Designing a nanobody against a GGDEF domain-containing protein from Erysipelotrichaceae

The site on this GGDEF domain-containing protein from Erysipelotrichaceae mixes exposed hydrophobic side chains with acidic and basic ones, across helices and their adjoining loops. A binder has to cover the greasy surface without leaving nearby charges stranded from water. All structures here were modeled, and the binding outcomes are predictions drawn from them, not measurements.

Target sequence: MYDTIKSEHIHPTFVALGDIDDFKYINDHYGHMCGDYVLVSIATIIKDILFQSVGIVRWGGEEIVLLFEDEDVMMPKAMLEQIRQKIEAFDFNFDDQHIQVTMTFGLSAVLDDVDDAIQNADEHMYQGKRSGKNQIIS

Starting nanobody: QVQLVESGGGLVRPGGSLRLSCAASGSIFSMDIVGWYRQAPGKQRELVARINFFGRTDYADSVKGRFTISRDNAKNAVYLQMNSLKPEDTAVYYCNAKEFDGVLEQYWGQGTQVTVSS

Backbone model:
Amino acid sequence: MYDTIKSEHIHPTFVALGDIDDFKYINDHYGHMCGDYVLVSIATIIKDILFQSVGIVRWGGEEIVLLFEDEDVMMPKAMLEQIRQKIEAFDFNFDDQHIQVTMTFGLSAVLDDVDDAIQNADEHMYQGKRSGKNQIIS
Amino acid sequence: QVQLVESGGGLVRPGGSLRLSCAASGSIFSMDIVGWYRQAPGKQRELVARINFFGRTDYADSVKGRFTISRDNAKNAVYLQMNSLKPEDTAVYYCNAKEFDGVLEQYWGQGTQVTVSS
Repeated sequence: MYDTIKSEHIHPTFVALGDIDDFKYINDHYGHMCGDYVLVSIATIIKDILFQSVGIVRWGGEEIVLLFEDEDVMMPKAMLEQIRQKIEAFDFNFDDQHIQVTMTFGLSAVLDDVDDAIQNADEHMYQGKRSGKNQIIS
Repeated sequence: QVQLVESGGGLVRPGGSLRLSCAASGSIFSMDIVGWYRQAPGKQRELVARINFFGRTDYADSVKGRFTISRDNAKNAVYLQMNSLKPEDTAVYYCNAKEFDGVLEQYWGQGTQVTVSS
């Protein structure tokens, strides 16, 4: 996936990693079909809000990589906050089971190397997971 | 209830210009995503252009460089400036709006005819 991003001449200025909060619980409690529904629904919400100006890449199942080409961190941060709020408010309804789902994101500027930025974004995301979830760390 | 009202369609010569407008009427409604779709006789409805709340845009390849979508959030309206019009742009143009407010809500206008003919 990272090699594909580089080979397609995408020049991101920011990278975010997002991970669905408590996804193991969702699968264990509601079943893997429900977990798959949640994944598809979240990908659809993100794709519709961000369009093609941001690459959306799944990594490891429930993790999502977002690439931005904005000059200022304020725009990626505002977009991520909108996504976080819309997901939190969304009524995930599977077989009349209504589920609240949240996501945690880590955001990093791309200074020299996209791989370094991805690692930094991942560290920010883990910080968010450990400090309460359902947030954006940058 | 939200209604989308299109205007600005008409007959124009090849190379001419038109500006389409789409405004929401009725209850106050903040559109997350607004777009223009078109449907020519015997063809499937296709995306022409869309704009999100942040001003990011997406265009069909066939209209890039000729059409420009813009949004006026204060008026809850969106516009499509169509320049260098070609006969193949002839279609009914539909406004579409989406909002994520606990669920996905989607609205369509009734359409406005654009005809490009000499």

Numbering is sequential along each chain and follows no antibody scheme. Every substitution was made in the binder, on the best design so far, called the parent.

Asp32Gln, compared with the starting design, was predicted to reduce affinity sharply. In CDR1, Asp32 had formed a hydrogen bond with target Gln82 and a salt bridge with target Lys86. The variant could not be placed on the target with confidence. A neutral amide cannot form that salt bridge, which probably contributed.

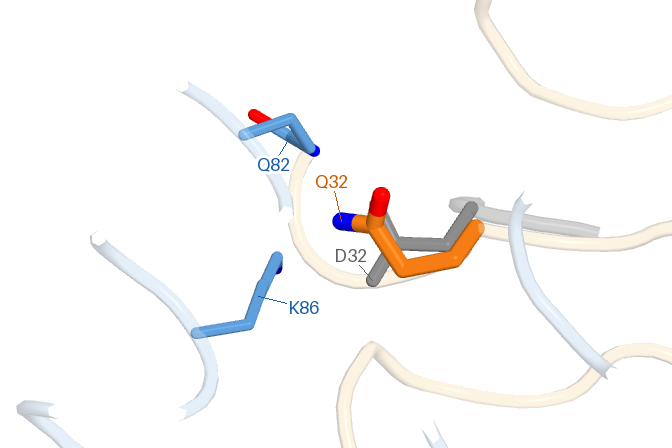
Asp32Gln laid onto the parent's pose near target Gln82 and Lys86, with the old side chain gray, the new one orange and target residues blue. Dashes in these pictures mark polar contacts in a single prediction; some don't hold up in repeat predictions, and the text doesn't count them.

With Glu99Arg, the complex was expected to be more stable, and this variant became the parent. Neither side chain at this CDR3 position held a steady contact with the target, so contacts do not explain the gain. Replacing a negative charge with a positive one may suit a target rich in acidic residues.

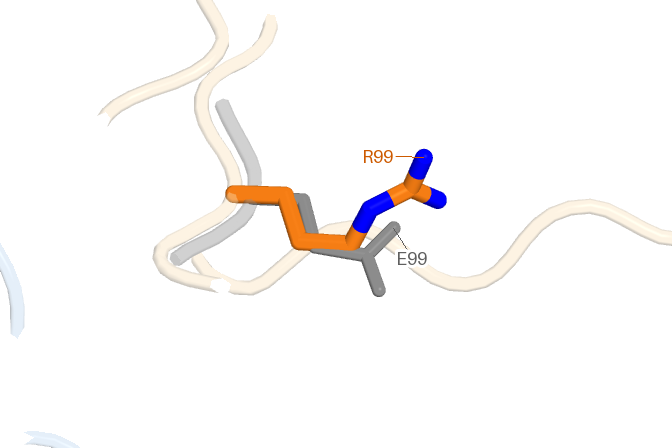
Glu99Arg, with no target residue close enough to be drawn.

In terms of predicted binding, Ile33Val was an improvement, and it was carried forward. In the parent, this CDR1 isoleucine lay against target Asp48, Ile49 and Phe51. Valine kept the two hydrophobic partners and let go of the aspartate, while binder Asp32 gained contact with target Ile49. Removing one carbon perhaps let the loop settle closer.

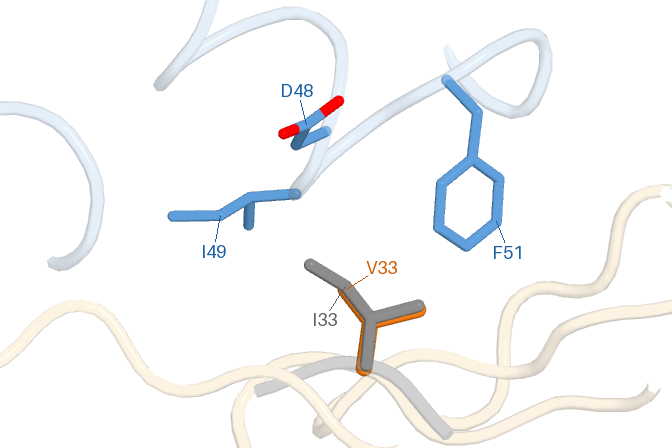
Ile33Val with target Asp48, Ile49 and Phe51.

Val33Pro greatly weakened computed affinity. Proline kept target Phe51 but traded Ile49 for Asp48. Binder Phe54 and Phe100 picked up contacts, yet binder Asp32 lost both its contact with target Ile49 and its hydrogen bond to target Gln82. Proline's constrained backbone may have pulled that neighbor out of position.

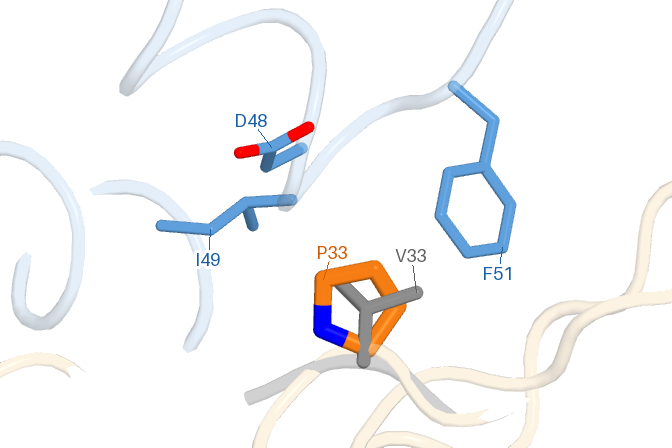
Val33Pro with target Asp48, Ile49 and Phe51.

Phe100Tyr was predicted to enhance affinity, and it joined the parent. The CDR3 phenylalanine had rested on target Ile45, Asp48, Ile49 and Phe90, with its backbone hydrogen-bonded to target Lys86. Tyrosine kept all of this, added packing against Lys86 and formed a hydrogen bond to Asp48. Its hydroxyl seems well suited to a hydrophobic patch with an acidic rim.

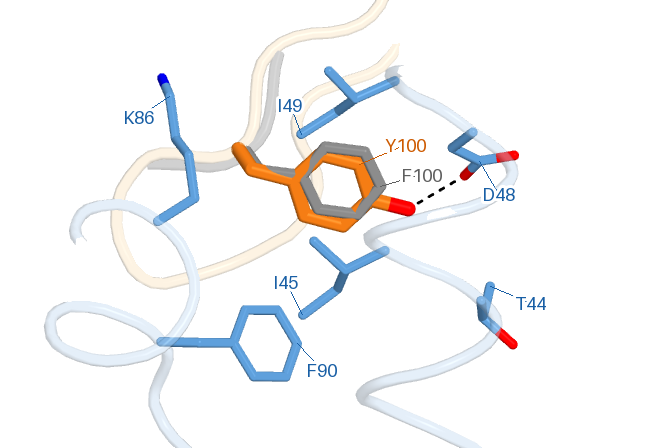
Phe100Tyr with target Thr44, Ile45, Asp48, Ile49, Lys86 and Phe90.

Once the binder acquired Leu104Gly, the modeled complex was far less stable. Both residues only grazed target Phe90. Some contacts appeared elsewhere, including a salt bridge from binder Arg50 to target Asp48. However, binder Asp32 and Val33 both left target Ile49, and binder Tyr100 lost its backbone hydrogen bond to target Lys86. The leucine may support the shape of CDR3, which glycine would loosen.

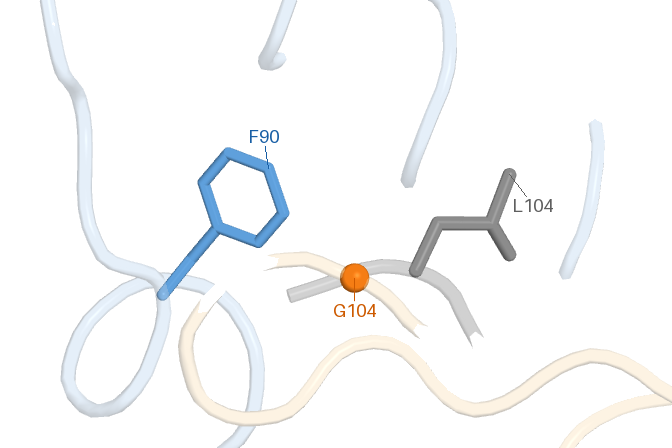
Leu104Gly with target Phe90.

For predicted binding, Tyr100Glu was a large step backward. The tyrosine's broad contact gave way to a model with no reliable binding arrangement. Glutamate would remove the ring from target Ile45, Ile49 and Phe90 and bring a negative charge near target Asp48, both plausible penalties.

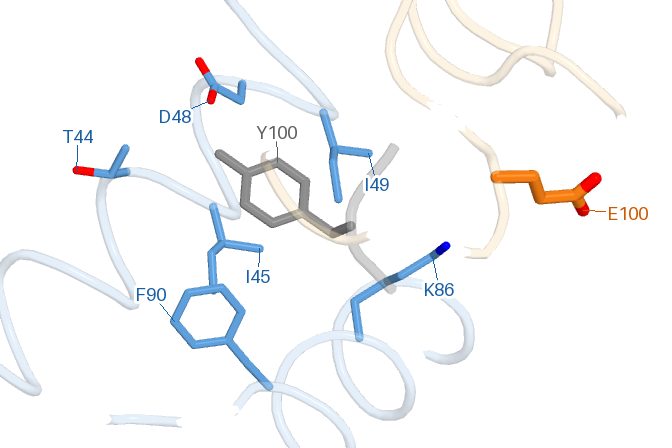
Tyr100Glu laid onto the parent's pose, with target Thr44, Ile45, Asp48, Ile49, Lys86 and Phe90.

Thr57Arg left computed affinity about as it was, and the parent was retained. Threonine and arginine at this CDR2 position each only brushed target Phe51. The added length and charge found no new partner.

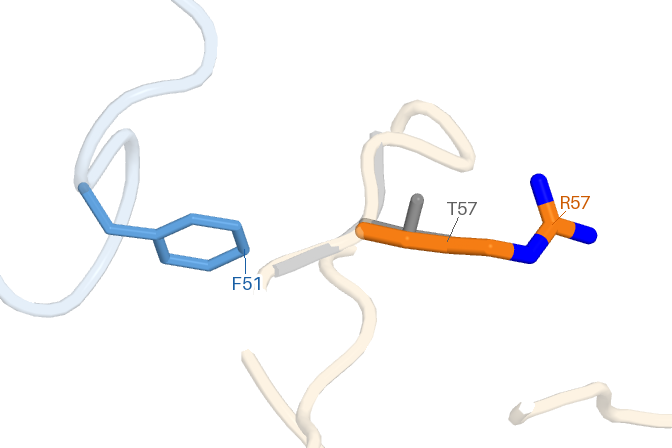
Thr57Arg with target Phe51.

Arg50Asn was predicted to roughly preserve affinity and was not adopted. Asparagine lay against target Phe51, just as the CDR2 arginine had. This suggested that the positive charge was dispensable as long as the contact survived.

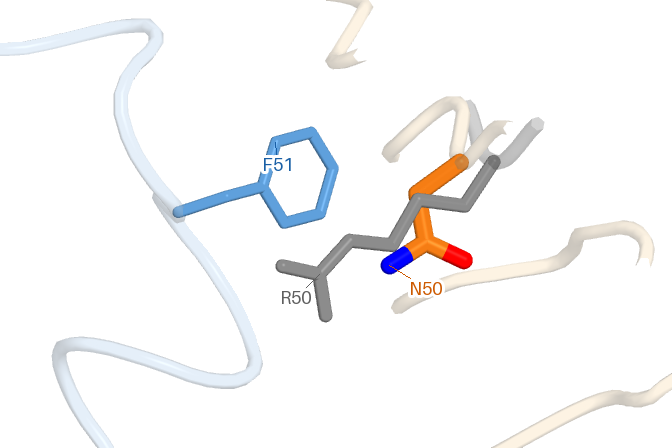
Arg50Asn with target Phe51.

With Val33Glu, the complex was expected to be much less stable. Valine had covered target Ile49 and Phe51, whereas the variant yielded no trustworthy placement. A carboxylate would probably be costly to bury against those residues, especially with target Asp48 close by.

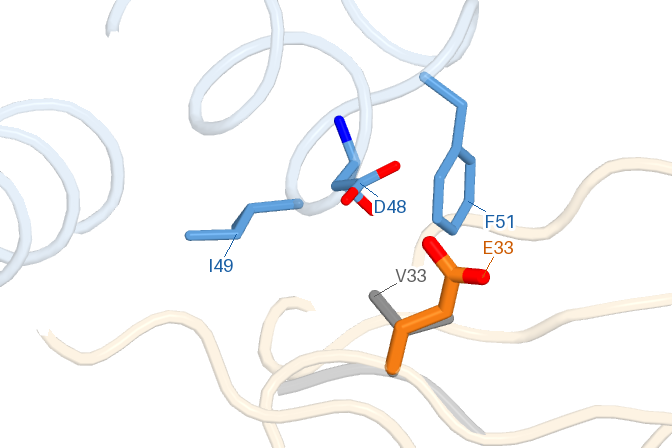
Val33Glu laid onto the parent's pose, with target Asp48, Ile49 and Phe51.

In modeled binding, Arg50Phe was a major setback. Arginine had leaned on target Phe51, and although two aromatic rings can pair well, this variant could not be positioned convincingly. The rigid, bulky ring may not fit where flexible arginine and small asparagine did.

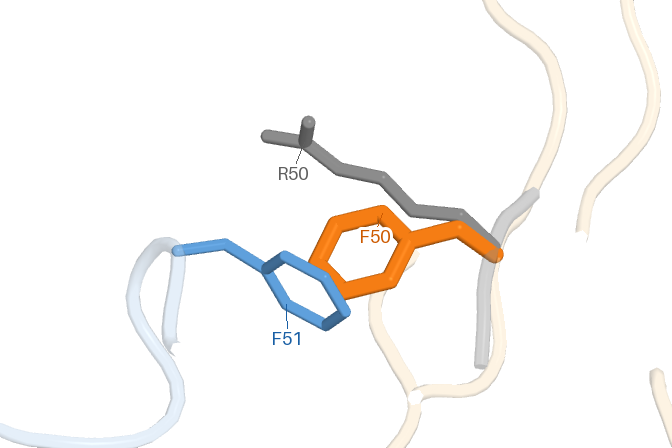
Arg50Phe laid onto the parent's pose, with target Phe51.

Asp32Glu weakened predicted affinity. Glutamate kept the hydrogen bond to target Gln82 and the salt bridge to target Lys86. But it lost contact with target Ile49, as did binder Val33 and Tyr100, and Val33 now touched target Asp48. The extra methylene apparently preserved the polar bonds at the expense of close packing. Together with the glutamine result, this suggested that both charge and length matter here.

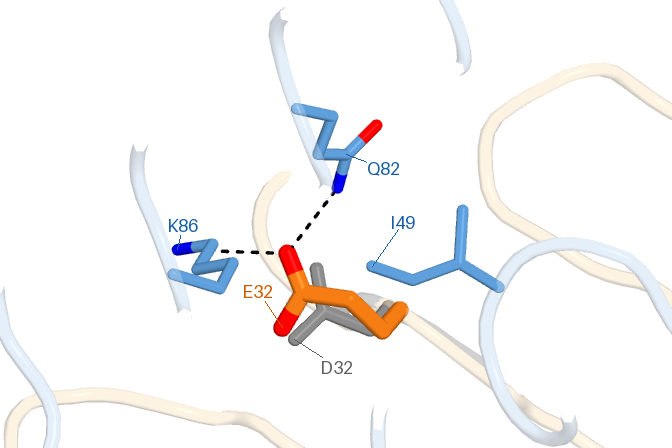
Asp32Glu with target Ile49, Gln82 and Lys86.

Arg50Thr, compared with the parent, was predicted to reduce affinity. Threonine lost arginine's contact with target Phe51 and made no other steady one. Binder Val33 also slipped off target Ile49, while binder Asp58 gained contact with target Gln52. The short, branched side chain seemed unable to reach the ring as arginine and asparagine had.

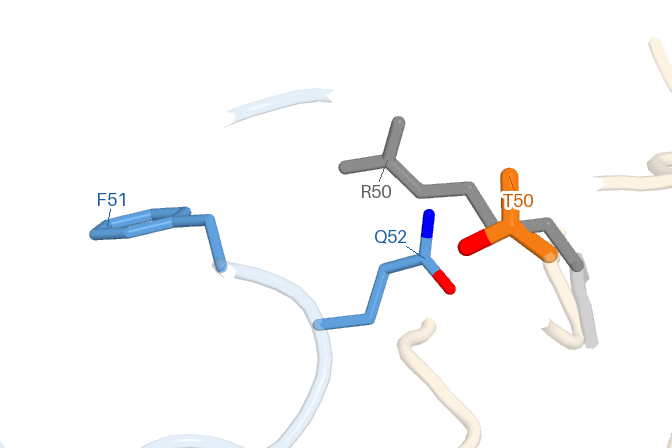
Arg50Thr with target Phe51 and Gln52.

When the binder took on Asn52Gly, the computed complex was far less stable. This CDR2 asparagine had hydrogen-bonded to the backbone of target Ile49 and rested against target Phe51. With glycine the binder shifted, leaving position 52 only glancing target Gly60, and binder Asp32, Val33 and Tyr100 all lost target Ile49. The asparagine probably held the binder in register.

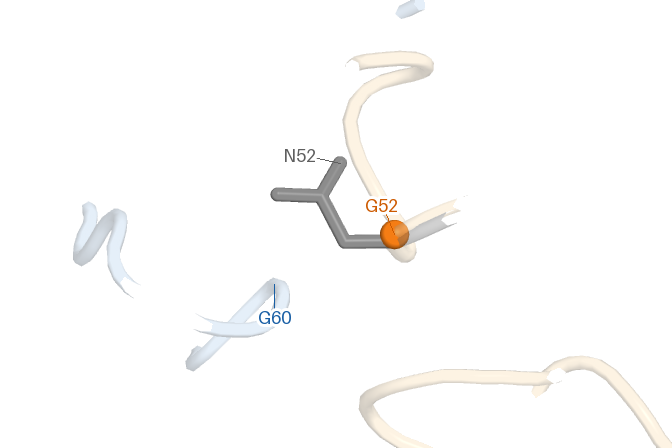
Asn52Gly with target Gly60, showing the parent laid onto the new pose.

For predicted binding, Thr57Ser was neither a clear gain nor a clear loss, and the parent stood. Serine, like threonine, hardly touched target Phe51, and a new contact between binder Asp58 and target Gln52 brought no evident benefit. As with arginine, the side chain at this peripheral position seemed to matter little.

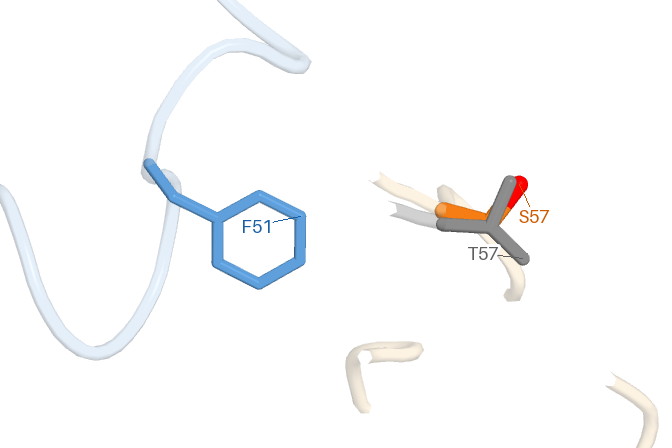
Thr57Ser with target Phe51.

The best design was Ile33Val + Glu99Arg + Phe100Tyr. It was predicted to bind far better than the starting nanobody, and its interface was modeled with confidence.

Final nanobody: QVQLVESGGGLVRPGGSLRLSCAASGSIFSMDVVGWYRQAPGKQRELVARINFFGRTDYADSVKGRFTISRDNAKNAVYLQMNSLKPEDTAVYYCNAKRYDGVLEQYWGQGTQVTVSS

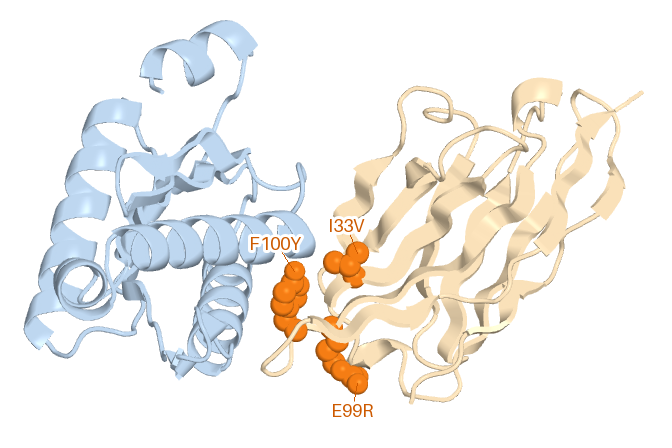
The whole final complex, with the target pale blue, the binder pale orange and side chains that differ from the start shown as orange spheres.

The predictions favor a binder that closes around target Ile49 and Phe51 while satisfying the polar residues nearby. At binder position 32 they favor a short acid, aspartate, for target Gln82 and Lys86, and at 33 a small hydrophobic residue, valine. Asparagine at 52 supplies a hydrogen bond to the target backbone, and tyrosine at 100 covers the hydrophobic patch while bonding to target Asp48. Position 50 does best with a side chain that reaches target Phe51 without crowding, either arginine or asparagine. Arginine is preferred over glutamate at 99 and leucine over glycine at 104, despite little or no direct contact, while 57 appears tolerant.

The final model also placed binder Phe54 against target Met75, Ala78, Met79 and Gln82. Salt bridges joined binder Arg56 to target Asp70 and binder Lys98 to target Asp48, and binder Gly102 made a backbone hydrogen bond with target Asp91. These positions were never varied, so their requirements remain untested.

The predictions argue against longer or neutral replacements at 32, glutamate at 33 or 100, proline at 33, phenylalanine or threonine at 50, and glycine at 52 or 104. Every variant with lower predicted affinity that could still be placed had lost packing on target Ile49, so that packing deserves protection even when a substitution adds contacts elsewhere.